The nanobody studied here covers a patch of the Veg protein from Clostridiaceae where a short helix, bearing a lysine and aromatic side chains, meets neighbouring strands and loops. Nothing here was measured: every structure and every outcome is a computed prediction.

Target sequence: MKSINELELPSNGQTVIIKEIFGKKKIRRTECIVKGIYPNFIVVEHVDSKVRESFMKVDFFTGILKFEKCS

Starting nanobody: QVQLQESGGGLVQAGDSLRLSCTTSGSTSSIIAVGWFRQAPGEEREFGASISSSGSTNYADSVKGRFTISRDNAKNTVYLQMNSLKAEDTAVYYCAALVSLSTSGSGFAIYWGQGTQVTVSS

Predicted starting complex, target first:
Amino acid sequence: MKSINELELPSNGQTVIIKEIFGKKKIRRTECIVKGIYPNFIVVEHVDSKVRESFMKVDFFTGILKFEKCS
Amino acid sequence: QVQLQESGGGLVQAGDSLRLSCTTSGSTSSIIAVGWFRQAPGEEREFGASISSSGSTNYADSVKGRFTISRDNAKNTVYLQMNSLKAEDTAVYYCAALVSLSTSGSGFAIYWGQGTQVTVSS
């Protein structure tokens, strides 16, 4: 496999599904709007509840968290 | 804007140790974390270990206790010390950098190296 630069670019205002993986058996998916992007974390707002939550960027790097339906 | 070059892969026997190196270049001040991932034939690429710019480390359960990630900032190099290697550790190992983008419309990017083969024979 050749070297490939891969870009994962959620934007402020973008609606994404954040998939959280809890070990092998449990997955949680939350529809969120990106509200803020900071050096080490992002802030999102849950579409249904309007609750705001922060996620560390490194958790997306390790694969514990994933973006889905990113356009 | 970030280039990564892996080295140190090779063929070893089960139980051996091997150290991989990842040298980063380019816009390295924007790097949030550097990590090692691996991909065995027919499998998805999986996380192994990472080290953040603050020095915090993370390990996958499958390598915890056997692999150690470290960094030499003067050399822009991240190392993966792999001890007690097993046949199931055979894979192409990729270095990756998580990079913070400065624009308000982008969150981050992941840059990948070309990969280095590690083969562990029994």
């Amino acid at each position: 496999m050749k070297s490939i630069n891969e870009l994962e670019l959620p934007s402020n205002g973008q609606t994404v599904i954040i998939k959280e993986i809890f070990g092998k058996k449990k997955i949680r998916r939350t529809e969120c709007i990106v509200k803020g992007i900071y050096p080490n974390f992002i802030v999102v707002e849950h579409v249904d509840s309007k609750v705001r939550e922060s996620f560390m960027k490194v958790d997306f790097f390790t694969g514990i968290l994933k973006f889905e339906k990113c356009s | 804007q970030v280039q990564l070059q892996e080295s140190g892969g090779g063929l070893v026997q089960a139980g051996d140790s091997l150290r991989l190196s990842c040298t980063t270049s380019g816009s390295t001040s924007s790097i949030i974390a550097v990590g090692w991932f691996r991909q065995a034939p027919g499998e998805e690429r999986e996380f192994g270990a990472s080290i953040s710019s603050s020095g915090s480390t993370n390990y996958a359960d499958s390598v915890k206790g056997r692999f150690t990630i470290s960094r030499d900032n003067a050399k822009n190099t991240v190392y993966l010390q792999m001890n007690s290697l097993k046949a199931e550790d055979t894979a192409v190992y990729y270095c990756a950098a998580l990079v913070s983008l400065s624009t308000s419309g982008s969150g981050f990017a992941i840059y990948w190296g070309q990969g280095t083969q590690v083969t562990v024979s029994s």

Residues are numbered sequentially along each chain, without an antibody numbering scheme. Initially, the binder's Ala33, Phe37, Ser50, Ala96, Leu98 and Ile110 surround target Phe61, while its Phe47 meets target Thr62. The binder's CDR3 loop also engages target Lys57, Val58, Phe60 and Phe67. All mutations are in the binder, and each round builds on and is compared with the current lead, at first the starting nanobody.

## Round 1: A96V/Y111W

Problem: What does A96V/Y111W do in CDR3?

Solution: The modelled interface deteriorates, and the pair is dropped. Ala96 lay against target Phe61, and Tyr111 grazed target Asn5 and Glu6. The variant cannot be placed reliably; either larger side chain might cause crowding.

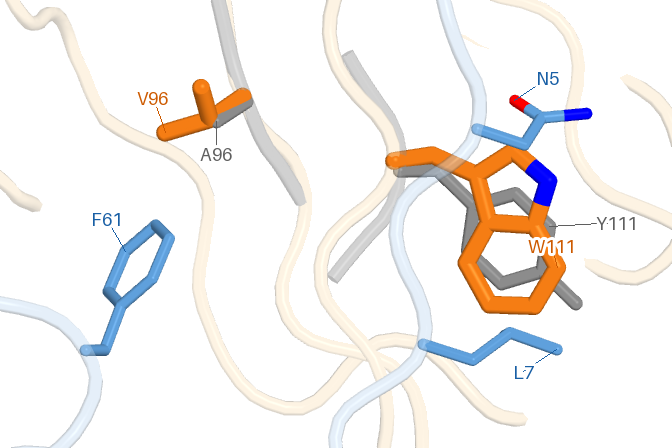
A96V/Y111W overlaid on the earlier pose near target Asn5, Leu7 and Phe61, with old side chains gray, new ones orange and target residues blue. The close-ups each come from a single predicted structure, whose polar contacts are dashed; some don't hold up in repeat predictions, and the text doesn't count them.

## Round 2: F108W

Problem: How does F108W, a larger aromatic in CDR3, fare?

Solution: It is predicted to bind more tightly and becomes the current lead. Trp108 keeps the phenylalanine's contacts with target Lys57, Phe60 and Phe67 and adds Leu9 and Ile42. Its broader ring probably fills this largely hydrophobic site better. Binder Ile110 also gains target Leu7.

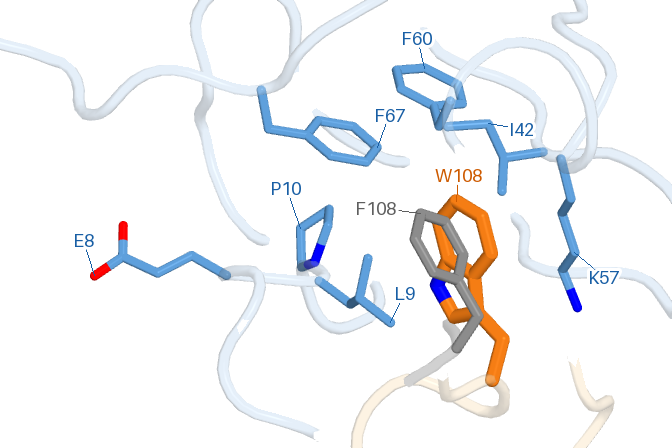
F108W beside target Leu9, Ile42, Lys57, Phe60 and Phe67.

## Round 3: I110L/Y111K

Problem: What follows from I110L/Y111K, late in CDR3?

Solution: The modelled interaction gets weaker, so neither stays. Leu110 still meets target Leu7 and Phe61 but lacks isoleucine's backbone hydrogen bond to target Ile4. Lys111 loses tyrosine's contact with target Ser3, although binder Ile32 gains target Lys57. Either mutation could be responsible.

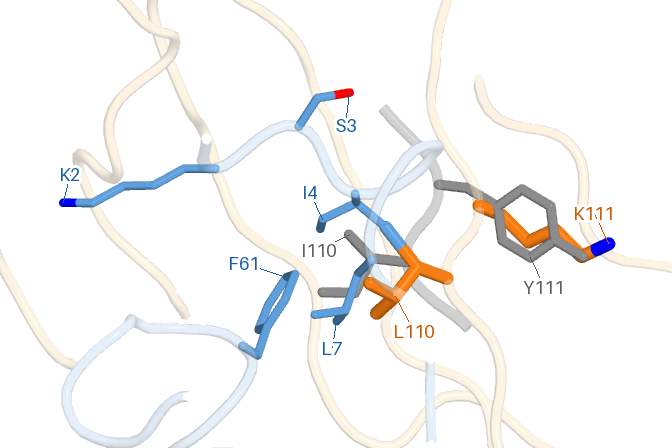
I110L/Y111K near target Ser3, Ile4, Leu7 and Phe61.

## Round 4: S100P

Problem: What happens with S100P in CDR3?

Solution: The variant is predicted to bind much more weakly and is discarded. Ser100 lightly touched target Pro39 and Lys57; with proline, no dependable pose emerges. Proline restricts the backbone and cannot donate hydrogen bonds, which may suit this loop position poorly.

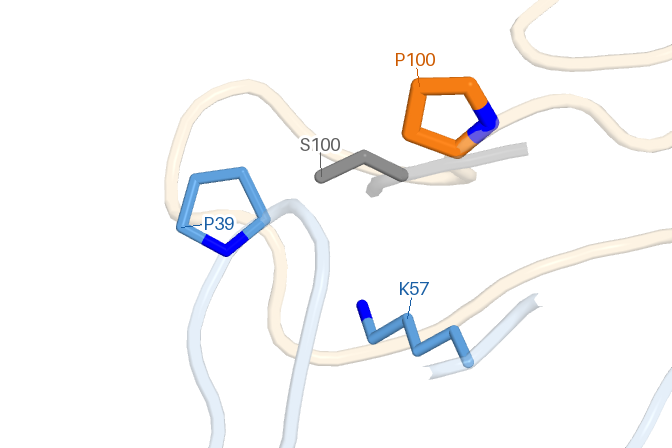
S100P beside target Pro39 and Lys57.

## Round 5: L98F

Problem: How does L98F, an aliphatic-to-aromatic swap in CDR3, turn out?

Solution: The modelled interface deteriorates, and leucine stays. Leu98 rested against target Lys57 and Phe61, whereas the variant's placement is uncertain. Both side chains are hydrophobic, so size or shape probably matters.

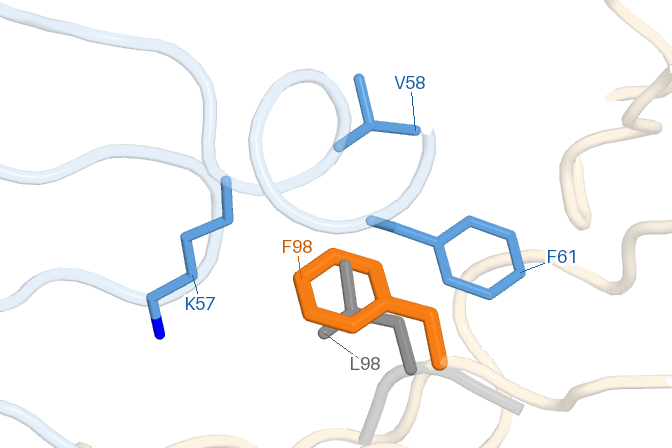
L98F near target Lys57, Val58 and Phe61.

## Round 6: G35K

Problem: What is the effect of G35K in CDR1?

Solution: The modelled interaction gets far weaker, and the mutation is rejected. Gly35 just reached target Phe61; the lysine variant has no trustworthy pose. A long, charged side chain plausibly intrudes where the target's ring sits.

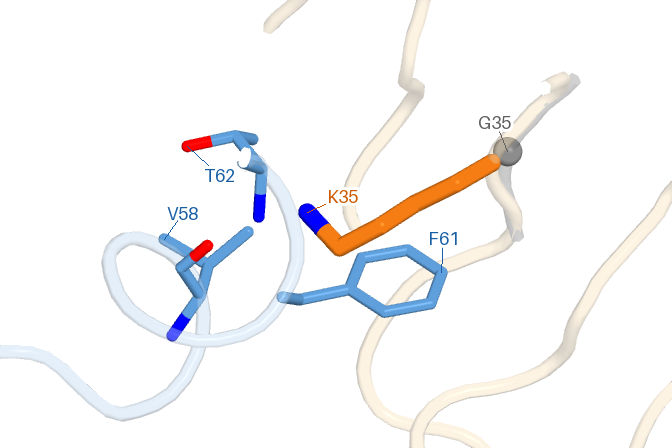
G35K overlaid on the earlier pose near target Val58, Phe61 and Thr62.

## Round 7: I110V/Y111F

Problem: What does I110V/Y111F do in CDR3?

Solution: Predicted binding is about the same, and the current lead stands. Val110 keeps target Leu7 and Phe61, while Phe111 has no lasting contact. The Ile4 hydrogen bond and Ser3 contact disappear as in round 3, so those losses alone do not explain that result.

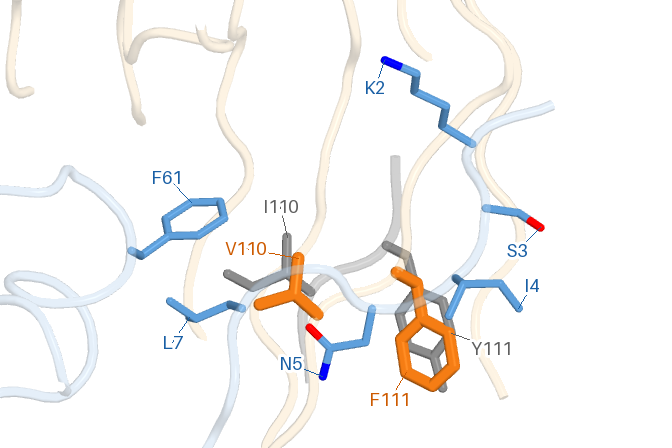
I110V/Y111F near target Ser3, Ile4, Leu7 and Phe61.

## Round 8: V34A/L98Q

Problem: How does V34A/L98Q, spanning CDR1 and CDR3, fare?

Solution: The modelled interface deteriorates sharply, and both are dropped. Val34 brushed target Phe61, and Leu98 lay against target Lys57 and Phe61; the new pose is unreliable. Polar glutamine may suit that spot badly, but alanine could also unsettle the nanobody's core.

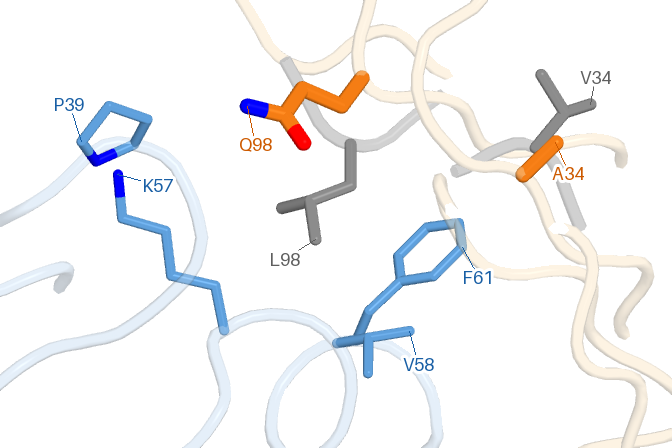
V34A/L98Q overlaid on the earlier pose near target Lys57, Val58 and Phe61.

## Round 9: S106T

Problem: What comes of S106T, an added methyl group in CDR3?

Solution: The modelled interaction is essentially unchanged, so serine stays. Ser106 skimmed target Leu9, Ser11 and Ile37, and threonine skims only Ile37. Such light contacts probably contribute little.

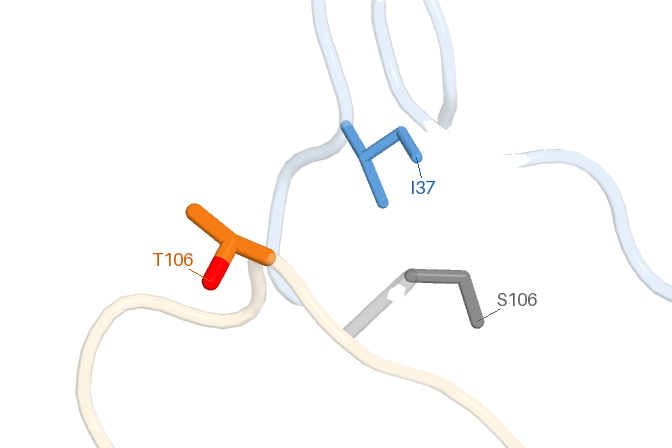
S106T beside target Ile37, with the old binder overlaid on the new pose.

## Round 10: L98N/G105N

Problem: What happens when L98N/G105N puts two asparagines into CDR3?

Solution: Much weaker binding is predicted, and the pair is discarded. Leu98 met target Lys57 and Phe61, and Gly105 grazed target Ser11; the variant cannot be positioned with confidence. Losing hydrophobic contact or glycine's flexibility could be the cause.

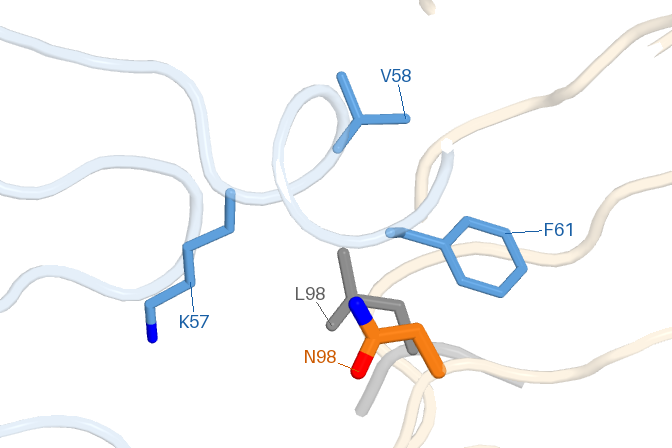
L98N near target Lys57, Val58 and Phe61.

## Round 11: I32V/S106T

Problem: What does I32V/S106T do across CDR1 and CDR3?

Solution: The modelled interaction gets weaker, and neither is kept. Thr106 now rests against target Ile37, while Val32 stays near target Pro39 and Asn40 but loses isoleucine's light touch on Lys57. Since S106T alone was neutral, the shorter residue 32 is the likelier cause.

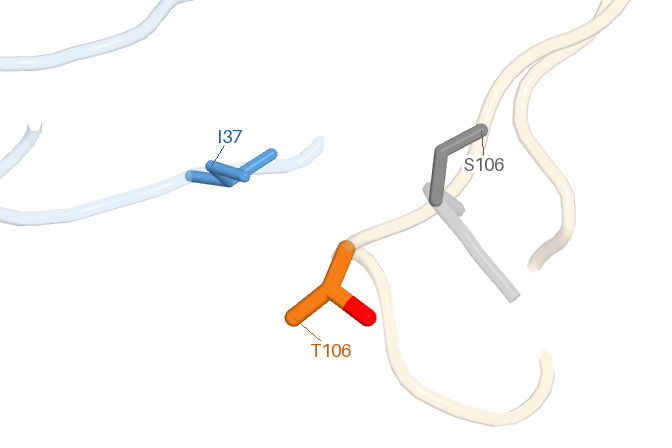
S106T beside target Ile37, with the old binder superposed on the new pose.

## Round 12: S50T

Problem: How does S50T in CDR2 turn out?

Solution: The modelled interface holds level, and the current lead remains. Ser50 lightly touched target Phe61 and Thr62, whereas threonine sits firmly against Phe61. The extra methyl seems to fit without adding an advantage.

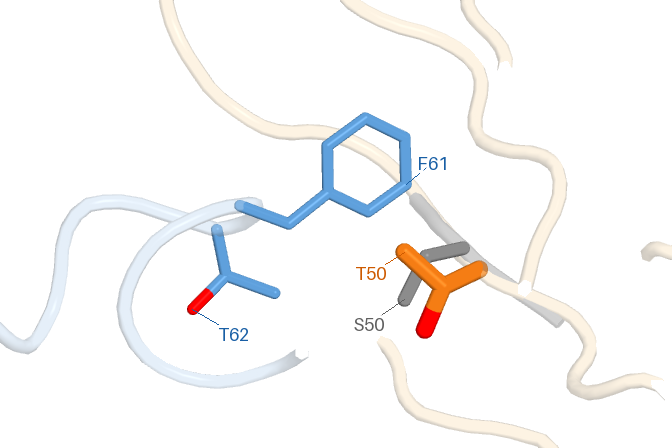
S50T beside target Phe61 and Thr62.

## Round 13: L98R

Problem: What follows when L98R brings a positive charge into CDR3?

Solution: The variant is predicted to bind far more weakly and is rejected. Leucine's contacts with target Lys57 and Phe61 give way to an uncertain pose. Arginine may be both too long and repelled by the lysine. Together, the replacements here suggest a need for a compact hydrophobic side chain.

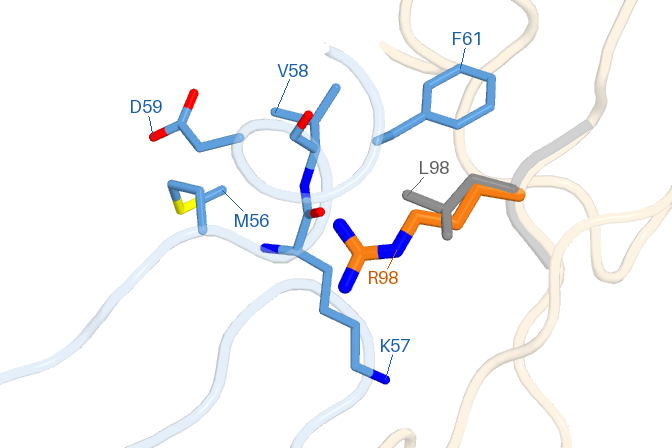
L98R overlaid on the earlier pose near target Lys57, Val58, Asp59 and Phe61.

## Round 14: G35R/A109P

Problem: What is the effect of G35R/A109P in CDR1 and CDR3?

Solution: The modelled interface deteriorates severely, so both are dropped. Gly35 bordered target Phe61, and Ala109 brushed target Asn5 and Leu9; no credible pose remains. Arginine may intrude as lysine seemed to, though proline could also distort CDR3.

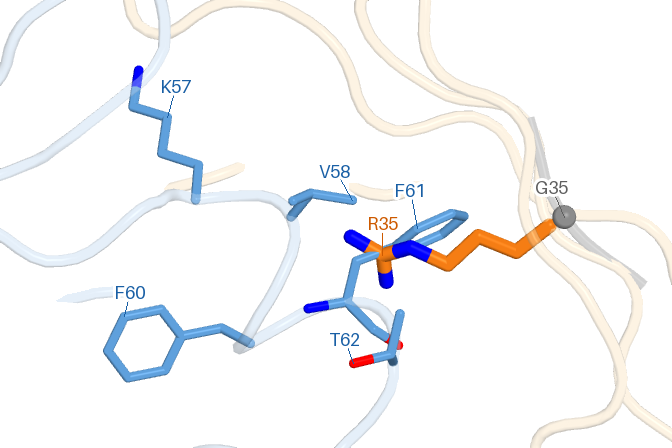
G35R overlaid on the earlier pose near target Val58, Phe60, Phe61 and Thr62.

## Round 15: S100N/S106L

Problem: How does S100N/S106L in CDR3 fare?

Solution: The modelled interaction gets stronger, making this the current lead. Where serine only grazed the target, Asn100 lies against Pro39 and hydrogen-bonds to its backbone and to Lys57. Leu106 touches target Asn12 and Ile37 lightly. The asparagine's amide offers a plausible explanation, but neither mutation is tested alone.

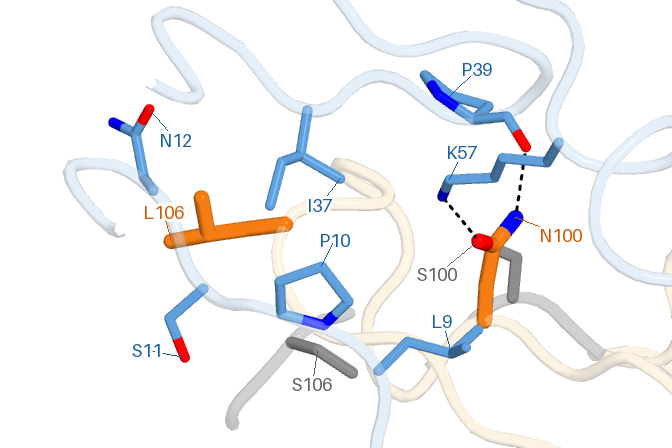
S100N/S106L near target Asn12, Ile37, Pro39 and Lys57.

## Round 16: L106Q/W108Y

Problem: What does L106Q/W108Y do in CDR3?

Solution: Weaker binding is predicted, and the current lead stands. Tyr108 keeps target Leu9 and Lys57 but loses Phe60 and Phe67; Gln106 grazes only target Ile37. The smaller, more polar ring probably fills the site less well, although glutamine may contribute.

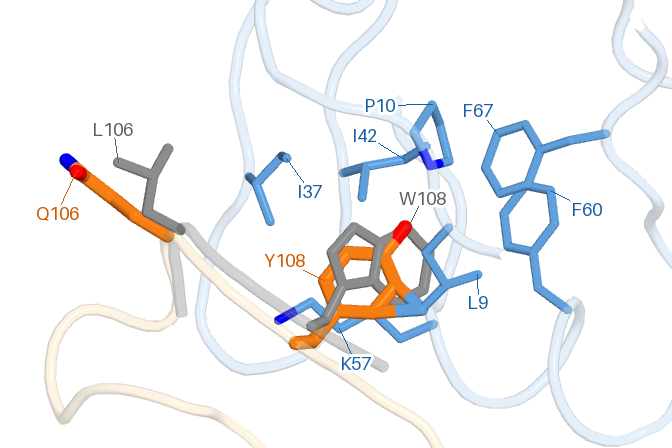
L106Q/W108Y near target Leu9, Ile37, Lys57, Phe60 and Phe67.

## Round 17: T103Q/Y111E

Problem: What comes of T103Q/Y111E in CDR3?

Solution: The modelled interface improves, and both are kept. Gln103 brushes target Pro39 as threonine did, while Glu111 loses tyrosine's light touch on target Ile4. These contacts do not explain the gain. Elsewhere, binder Ile32, Asn58 and Leu106 settle against target Lys57, Thr62 and Ile37, respectively, perhaps through a small shift in pose.

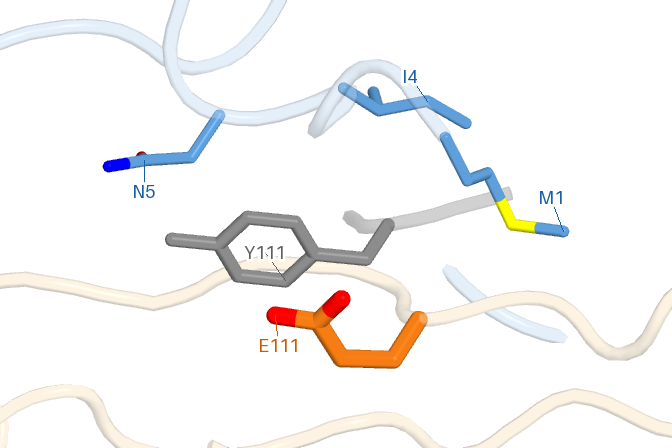
Y111E near target Met1, Ile4 and Asn5.

## What the predictions favor

The best design overall carries S100N/T103Q/S106L/F108W/Y111E. It is predicted to bind far more tightly than the starting nanobody, with moderate confidence in the modelled interface.

Final nanobody: QVQLQESGGGLVQAGDSLRLSCTTSGSTSSIIAVGWFRQAPGEEREFGASISSSGSTNYADSVKGRFTISRDNAKNTVYLQMNSLKAEDTAVYYCAALVNLSQSGLGWAIEWGQGTQVTVSS

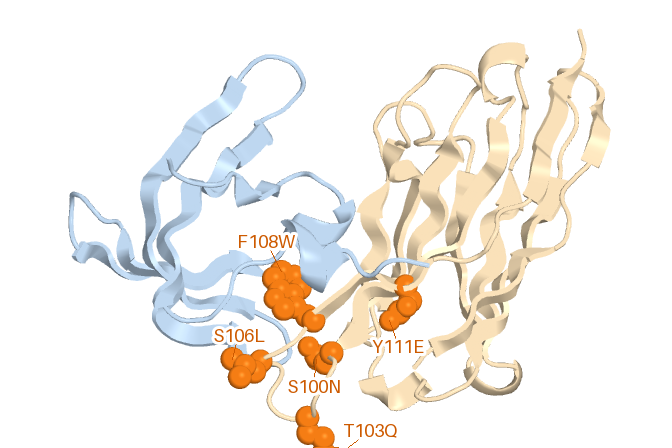
The whole final complex, with the target pale blue, the binder pale orange and side chains that differ from the start as orange spheres.

Target Phe61 and Lys57 anchor the interface. Around Phe61, the predictions favor small binder residues, namely Ala33, Gly35, Ala96 and serine or threonine at 50, alongside hydrophobic Phe37 and isoleucine or valine at 110. Leucine suits binder position 98, bridging both anchors, and tryptophan suits 108, against target Leu9, Lys57, Phe60 and Phe67. Ile32 appears useful beside target Lys57. The best design also has a hydrogen-bonding asparagine at 100, facing target Pro39 and Lys57, and leucine at 106 against target Ile37. Binder position 111 seems to need no steady contact.

The predictions argue against long, charged side chains at binder position 35, proline at 100, and aromatic, polar or charged replacements for Leu98.